User: The target is the flagellar protein FliJ from Palleronia, possibly just one domain of it: MNHKQLEDLADIAGVISDRELSKVRVIMAEMARLRSEIAEIQDQRAARQADAALDLARVSGAEMAWMAATEERLRVLQSQHARLRAGHEQVLDVARKAFGRADVARRLAEGAGKRR

The starting design is a 76-residue minibinder: SDSEEENEAAIEDLTETLDEILELYENGKVDEDELYELAGVVIKAGVKAFANVPDDDDDENAEFVKFFKKLAKKYD

Co-folded model of the target and the binder:
């Protein structure tokens, strides 16, 4: 009876730990997605800026509108990434605590199962 | 959804209770017999909070709810 309850307590702590680790994985995946999209847009901008530097006759209202929209898109994405980065540290701290709690509970359950 | 918010609040309450119990034991504030009693309280609270929650696979906490439904059958 008693060791069974400690095993169930350890299982509860484990499910809580798994839930917090899942939140870390979600944030990391979204940060990676944003970094990839930012890099793609930065590459497109660099390629167009290099072409514009070679041909001054190509500087037009349409090109300037594209550059302005691109700068705004980058600003939005970088702001989103910064918000996720700020939240990532807090979520990771919660996950570390939950993992530590599950580890303690597991060891208590294992100790209760010991006998000579 | 509203059910997800209720589940998250109940998970936080259970987590705080679990954290307090383990801290008390590690600091020598409760003995092993008291730890067993408090473990039972946590188990019963979790079962009470989640065993009758409707299944919702779109809920982020669906697996947490399913865990307590299985645990409730173990104690029936």
């Amino acid at each position: 009876m008693n060791h069974k309850q400690l095993e169930d307590l350890a299982d509860i702590a484990g499910v809580i730990s798994d839930r917090e680790l899942s939140k870390v994985r979600v944030i990391m995946a979204e940060m990676a997605r944003l970094r990839s999209e930012i890099a793609e847009i930065q590459d497109q901008r660099a390629a167009r800026q290099a072409d514009a530097a070679l041909d001054l006759a190509r500087v037009s209202g349409a090109e300037m509108a594209w550059m302005a929209a691109t700068e705004e898109r980058l600003r939005v994405l970088q702001s989103q990434h910064a918000r996720l980065r700020a939240g990532h540290e807090q979520v990771l701290d919660v996950a570390r605590k939950a993992f530590g709690r599950a580890d303690v509970a597991r060891r208590l359950a294992e100790g209760a199962g010991k006998r000579r | 959804s509203d059910s997800e918010e209720e589940n998250e609040a109940a998970i936080e309450d259970l987590t705080e209770t679990l954290d307090e119990i383990l801290e008390l034991y590690e600091n020598g504030k409760v003995d092993e017999d008291e730890l067993y009693e408090l473990a039972g309280v946590v188990i019963k609270a979790g079962v009470k909070a989640f065993a009758n929650v409707p299944d919702d696979d779109d809920d982020e906490n669906a697996e947490f709810v399913k865990f307590f439904k299985k645990l409730a059958k173990k104690y029936d």

Where does it sit?

Advisor: Its three helices lie against the target's N-terminal helix, covering a nonpolar stripe of L6, L9, I12, V15 and I16, bordered by charged D8 and R19. Binder helix 1 also reaches target R101, V104 and L108. Every structure and binding outcome here is computed by a predictive model, not measured.

User: Binder Y25 in helix 1 touches target L108, and Y36 in helix 2 touches target N2 and L6. Is binding better after Y25->F and Y36->Q, or not?

Advisor: Not better; it is predicted to be about unchanged, so the starting design stays. Both new side chains keep the same partners, suggesting that neither the hydroxyl at 25 nor the ring at 36 is essential.

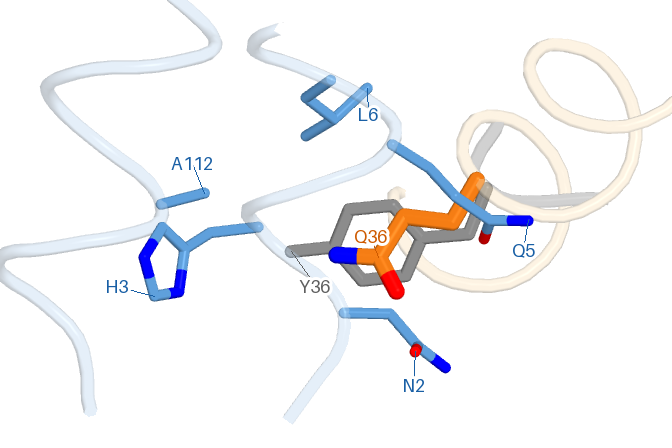
Y36->Q, with the old side chain gray, the new one orange, and target residues including N2, Q5 and L6 blue. These views use one predicted model apiece and draw its polar contacts as dashes; the text counts only contacts that most of the models share.

User: Binder E32 in helix 2 has no lasting target contact, while Y36 rests on target N2 and L6. Assess whether the E32->L, Y36->E variant is likely to gain or lose affinity.

Advisor: Likely to gain affinity, and it becomes the best design so far. L32 settles against target L6 and A112. E36 meets target H3, Q5 and L6 and hydrogen-bonds to the backbone of K4 and Q5. Leucine plausibly bridges two nonpolar spots while glutamate caps the start of the target helix, though neither swap can be credited alone.

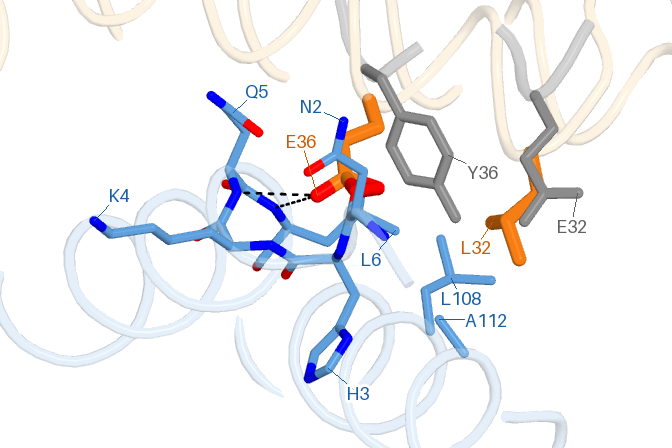
Y36->E and E32->L near target K4, Q5, L6 and A112.

User: Binder L32 now touches target L6 and A112, and F67 in helix 3 covers target D11, I12 and V15. Is L32->W with F67->K harmful or helpful?

Advisor: Harmful, apparently, with a large predicted loss. W32 adds target L108, G111 and R115, but K67 only grazes target D11, and binder E36 loses its backbone hydrogen bonds. Lysine may cover the nonpolar stripe poorly, or the bulky tryptophan may displace helix 2.

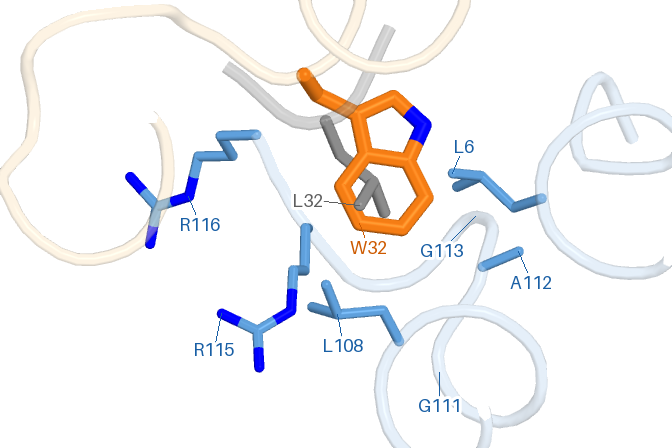
L32->W among target L6, L108, A112 and R115.

User: Binder T15 in helix 1 brushes target I16 and R101, and E36 holds the backbone of target K4 and Q5. Is the T15->Y, E36->F variant a stronger or weaker binder than the best design so far?

Advisor: Much weaker, as modelled. Y15 reaches target I16 and A98. F36 lies against target M1, N2 and L6 but cannot make the hydrogen bonds, and binder L32 loses both partners. Disruption around helix 2 is a plausible cause, although the swaps aren't separated.

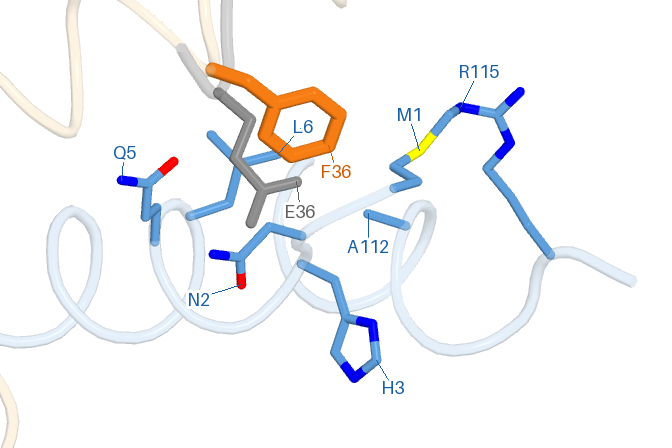
E36->F beside target M1, N2 and L6.

User: In binder helix 3, F64 contacts target V15 and F68 contacts target I12. Is the F64->I, F68->M variant predicted to bind more strongly?

Advisor: No, it appears comparable, and it isn't kept. I64 touches target V15, I16 and R19, while M68 stays on target I12. This patch seems to accept nonpolar side chains with or without a ring.

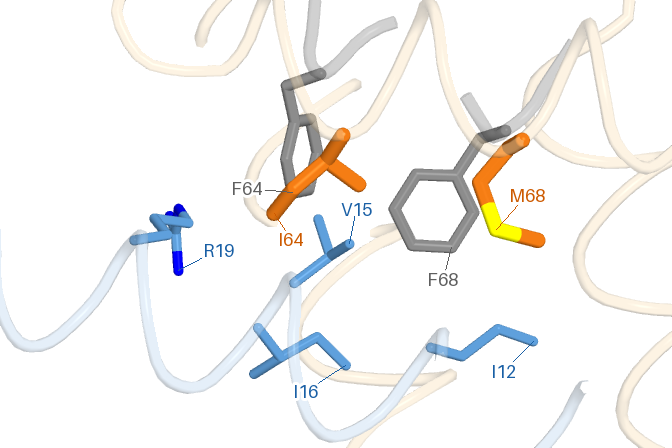
F64->I and F68->M facing target I12, V15, I16 and R19.

User: Binder E36 sits against target H3 through L6, and F67 against target D11, I12 and V15. Is binding better after E36->A and F67->L, or not?

Advisor: Not better; the prediction is about level. L67 keeps all three partners, while A36 retains only target L6. Losing glutamate's hydrogen bonds without an evident cost suggests that they are dispensable, at least in this pairing.

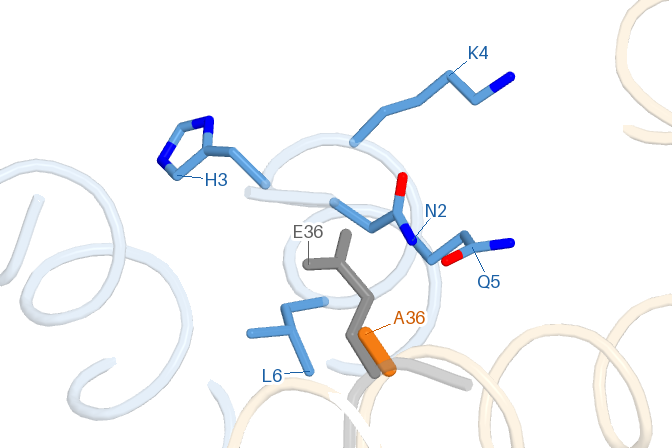
E36->A next to target K4, Q5 and L6.

User: Starting from those same contacts, assess whether the E36->K, F67->P variant is likely to gain or lose affinity.

Advisor: Likely neither; predicted affinity holds. K36 touches target N2 and L6, and P67 only target V15. Reversing a charge and putting proline in a helix might well be costly, and the contacts don't explain the tolerance.

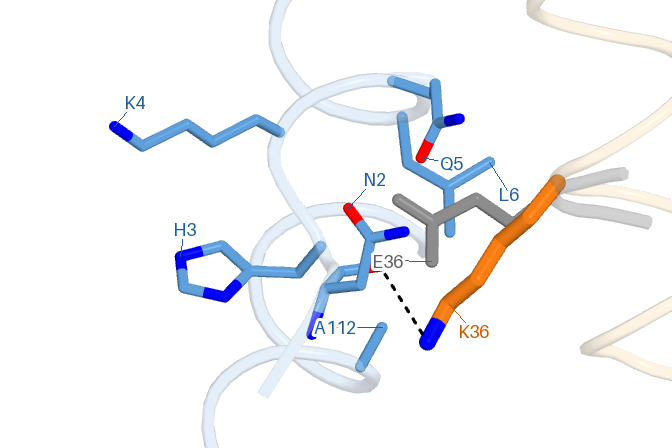
E36->K near target N2, Q5 and L6.

User: Binder L35 in helix 2 leans on target L6, and F67 still spans target D11, I12 and V15. Is L35->S with F67->H harmful or helpful?

Advisor: Very harmful, the prediction says. S35 hardly reaches target L6 and L108, H67 keeps only target V15, and binder L32 slips off target L6. Both swaps put more polar groups on the stripe, and uncovering that target leucine may be especially costly.

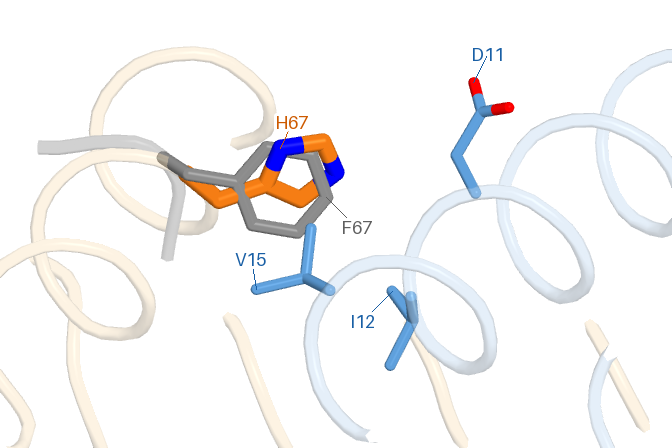
F67->H opposite target D11, I12 and V15.

User: Binder L32 contacts target L6 and A112, and Y75 in helix 3 touches and hydrogen-bonds to target D8. Is the L32->M, Y75->F variant stronger or weaker than the best design so far?

Advisor: Weaker, by prediction. M32 only skims target L6, L108 and R115. F75, lacking the hydroxyl, has no stable contact, and binder E36 loses its backbone bonds. Looser packing at 32 or the missing bond at 75 could be responsible.

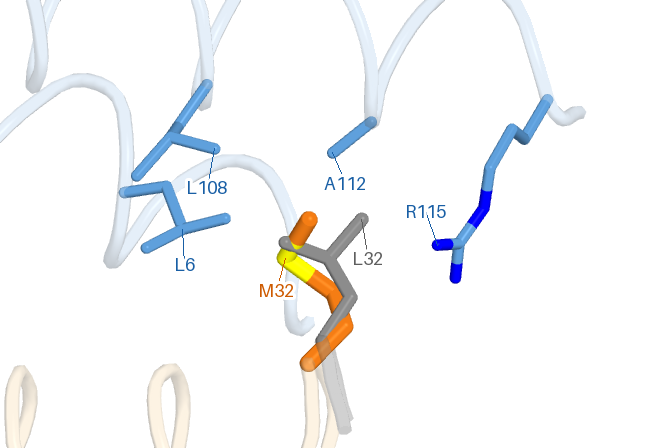
L32->M with target L6, L108, A112 and R115.

User: Binder E8 in helix 1 forms salt bridges with target R19 and K23, while E60, in a binder loop, has no regular partner. Is the E8->D, E60->F variant predicted to bind more strongly?

Advisor: No, it appears comparable. The shorter aspartate keeps both salt bridges, so charge may matter more than reach there. F60 rests on target R19 without evident benefit.

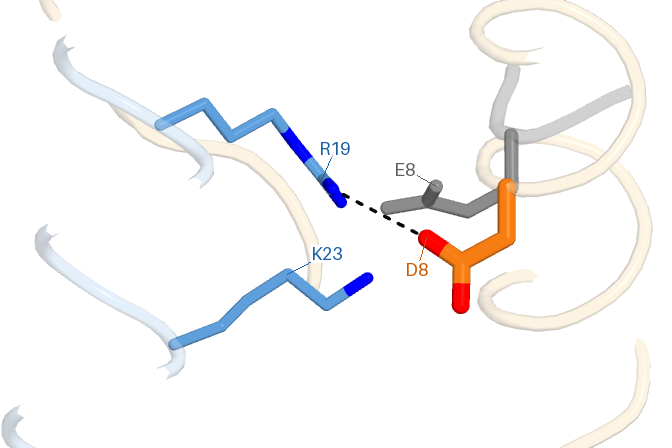
E8->D facing target R19 and K23.

User: Binder E36 bonds to the backbone of target K4 and Q5, and F67 lies over target D11, I12 and V15. Is binding better after E36->N and F67->I, or not?

Advisor: Not better; computed binding is much the same. N36 hydrogen-bonds to target Q5 and to the backbone of Q5 and L6, and I67 keeps target D11 and I12. A neutral amide and a branched nonpolar side chain appear to be adequate substitutes.

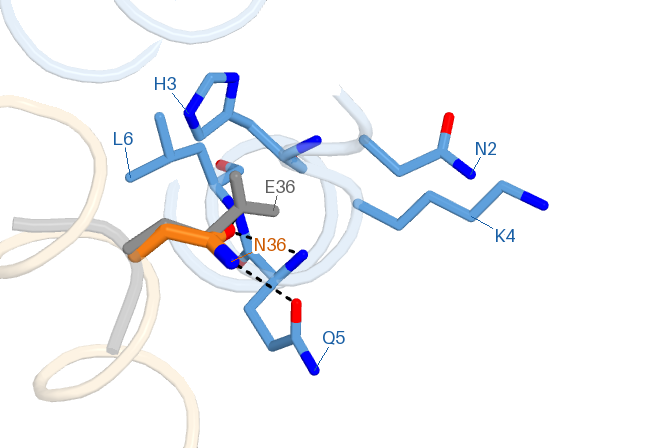
E36->N alongside target H3, Q5 and L6.

User: Binder L32 touches target L6 and A112, and loop residue E60 makes no lasting contact. Assess whether the L32->F, E60->Q variant is likely to gain or lose affinity.

Advisor: Likely neither; affinity is expected to hold. F32 keeps both partners and adds target R115, Q60 grazes target R19, and binder E36 loses its backbone bonds. There seems to be room for a phenyl ring at 32.

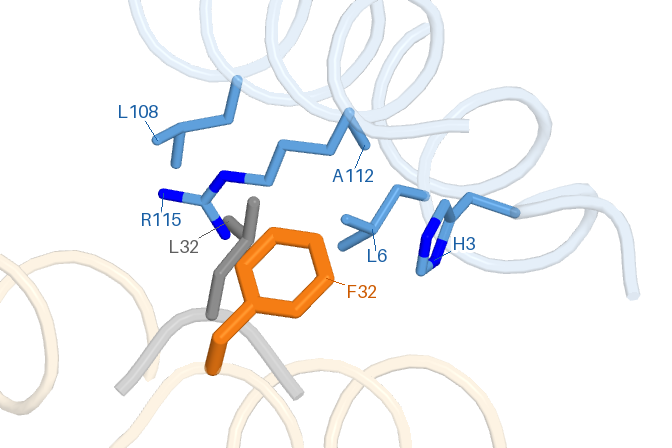
L32->F near target L6, A112 and R115.

User: In binder helix 1, N7 has no consistent target contact and I11 rests against target R19. Is N7->I with I11->V harmful or helpful?

Advisor: Helpful, according to the prediction, so both swaps join L32 and E36 in the best design so far. I7 just brushes target R19, and V11 lightly touches target I16, R19 and E20. Such faint contacts don't explain the gain.

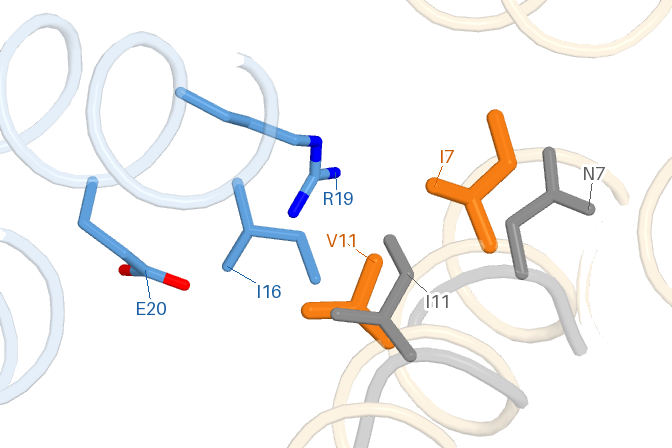
I11->V and N7->I beside target I16, R19 and E20.

User: Binder E8 pairs with target R19 and K23, and T15 skims target I16 and R101. Is the E8->Q, T15->W variant stronger or weaker than the best design so far?

Advisor: Neither; it is modelled about on par. Q8 replaces the salt bridges with hydrogen bonds, and W15 spreads across target I16, V94, K97, A98 and R101. Extra packing may offset the lost charge, or neither may matter much. Bulk at 15 is evidently tolerable in this setting.

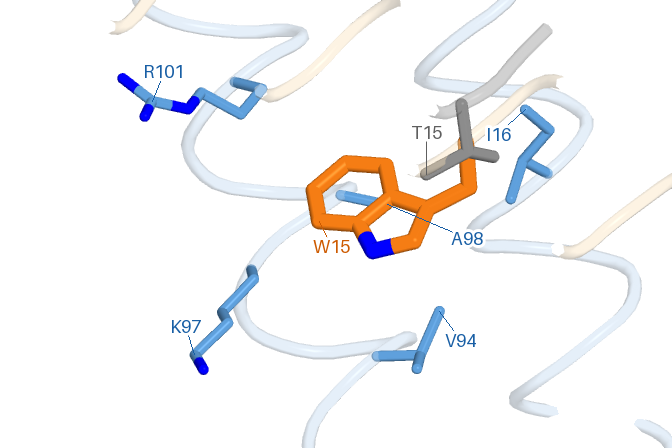
T15->W among target I16, V94, K97, A98 and R101.

User: Binder V11 lightly contacts target I16, R19 and E20, and V42 in helix 2 sits on target L9. Is the V11->A, V42->D variant predicted to bind more strongly?

Advisor: No, it appears to bind far more weakly. The model can't place the binder reliably, so there are no new contacts to describe. Burying a charge against target L9 is the likeliest cause, though the smaller alanine may contribute.

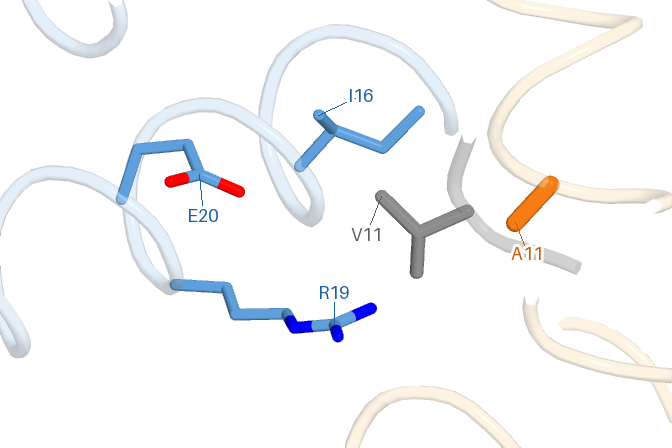
V11->A with target I16, R19 and E20.

User: In binder helix 1, T15 grazes target I16 and R101, and L18 contacts target L9, A13 and R101. Is binding better after T15->V and L18->I, or not?

Advisor: Not better; it is predicted to stay about the same, and neither swap is kept. Binder V15 sits more firmly on target I16 and R101, while I18 loses target A13. These small packing changes may cancel.

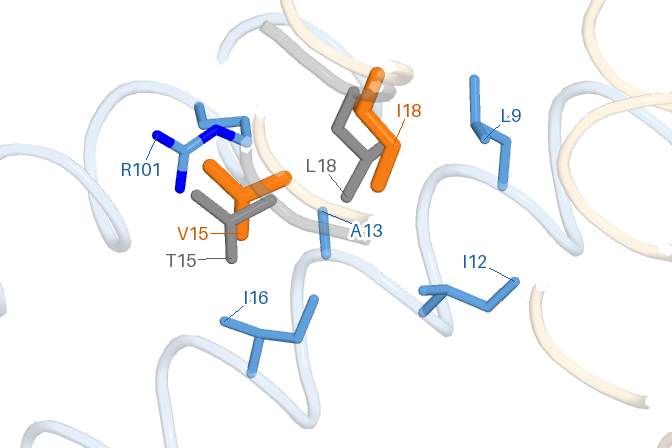
L18->I and T15->V against target L9, A13, I16 and R101.

User: Which design comes out best overall?

Advisor: The one carrying N7->I, I11->V, E32->L and Y36->E: SDSEEEIEAAVEDLTETLDEILELYENGKVDLDELEELAGVVIKAGVKAFANVPDDDDDENAEFVKFFKKLAKKYD

It is predicted to bind far better than the start, with moderate confidence in the modelled interface.

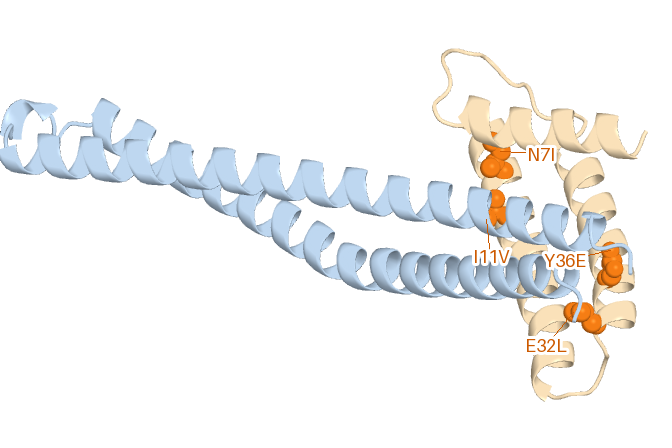
The final complex, with the target pale blue, the binder pale orange and the side chains that differ from the start as orange spheres.

User: What does this target want from a binder?

Advisor: The predictions favor continuous nonpolar cover of its N-terminal helix. Binder L32 and L35 cover target L6; binder L18, I21, A39 and V42 cover target L9; and binder L14, F64, F67, F68 and L71 cover the patch of target I12, V15 and I16. Leucine or phenylalanine suits binder position 32, and 64, 67 and 68 don't need rings.

At the edges, they favor polar partners: an acid or amide at binder position 8 for target R19 and K23, binder D19 for target R101, and binder K74 and Y75 for target D8. Binder position 36 accepts glutamate, asparagine, alanine or lysine. Binder I7 and V11 are favored together, for unclear reasons.

They argue against charged or polar side chains on the stripe, as in V42->D, L35->S, F67->K and F67->H, and suggest caution with L32->W, L32->M, T15->Y, E36->F and Y75->F. Each of those comes paired with another swap, so individual blame remains an inference.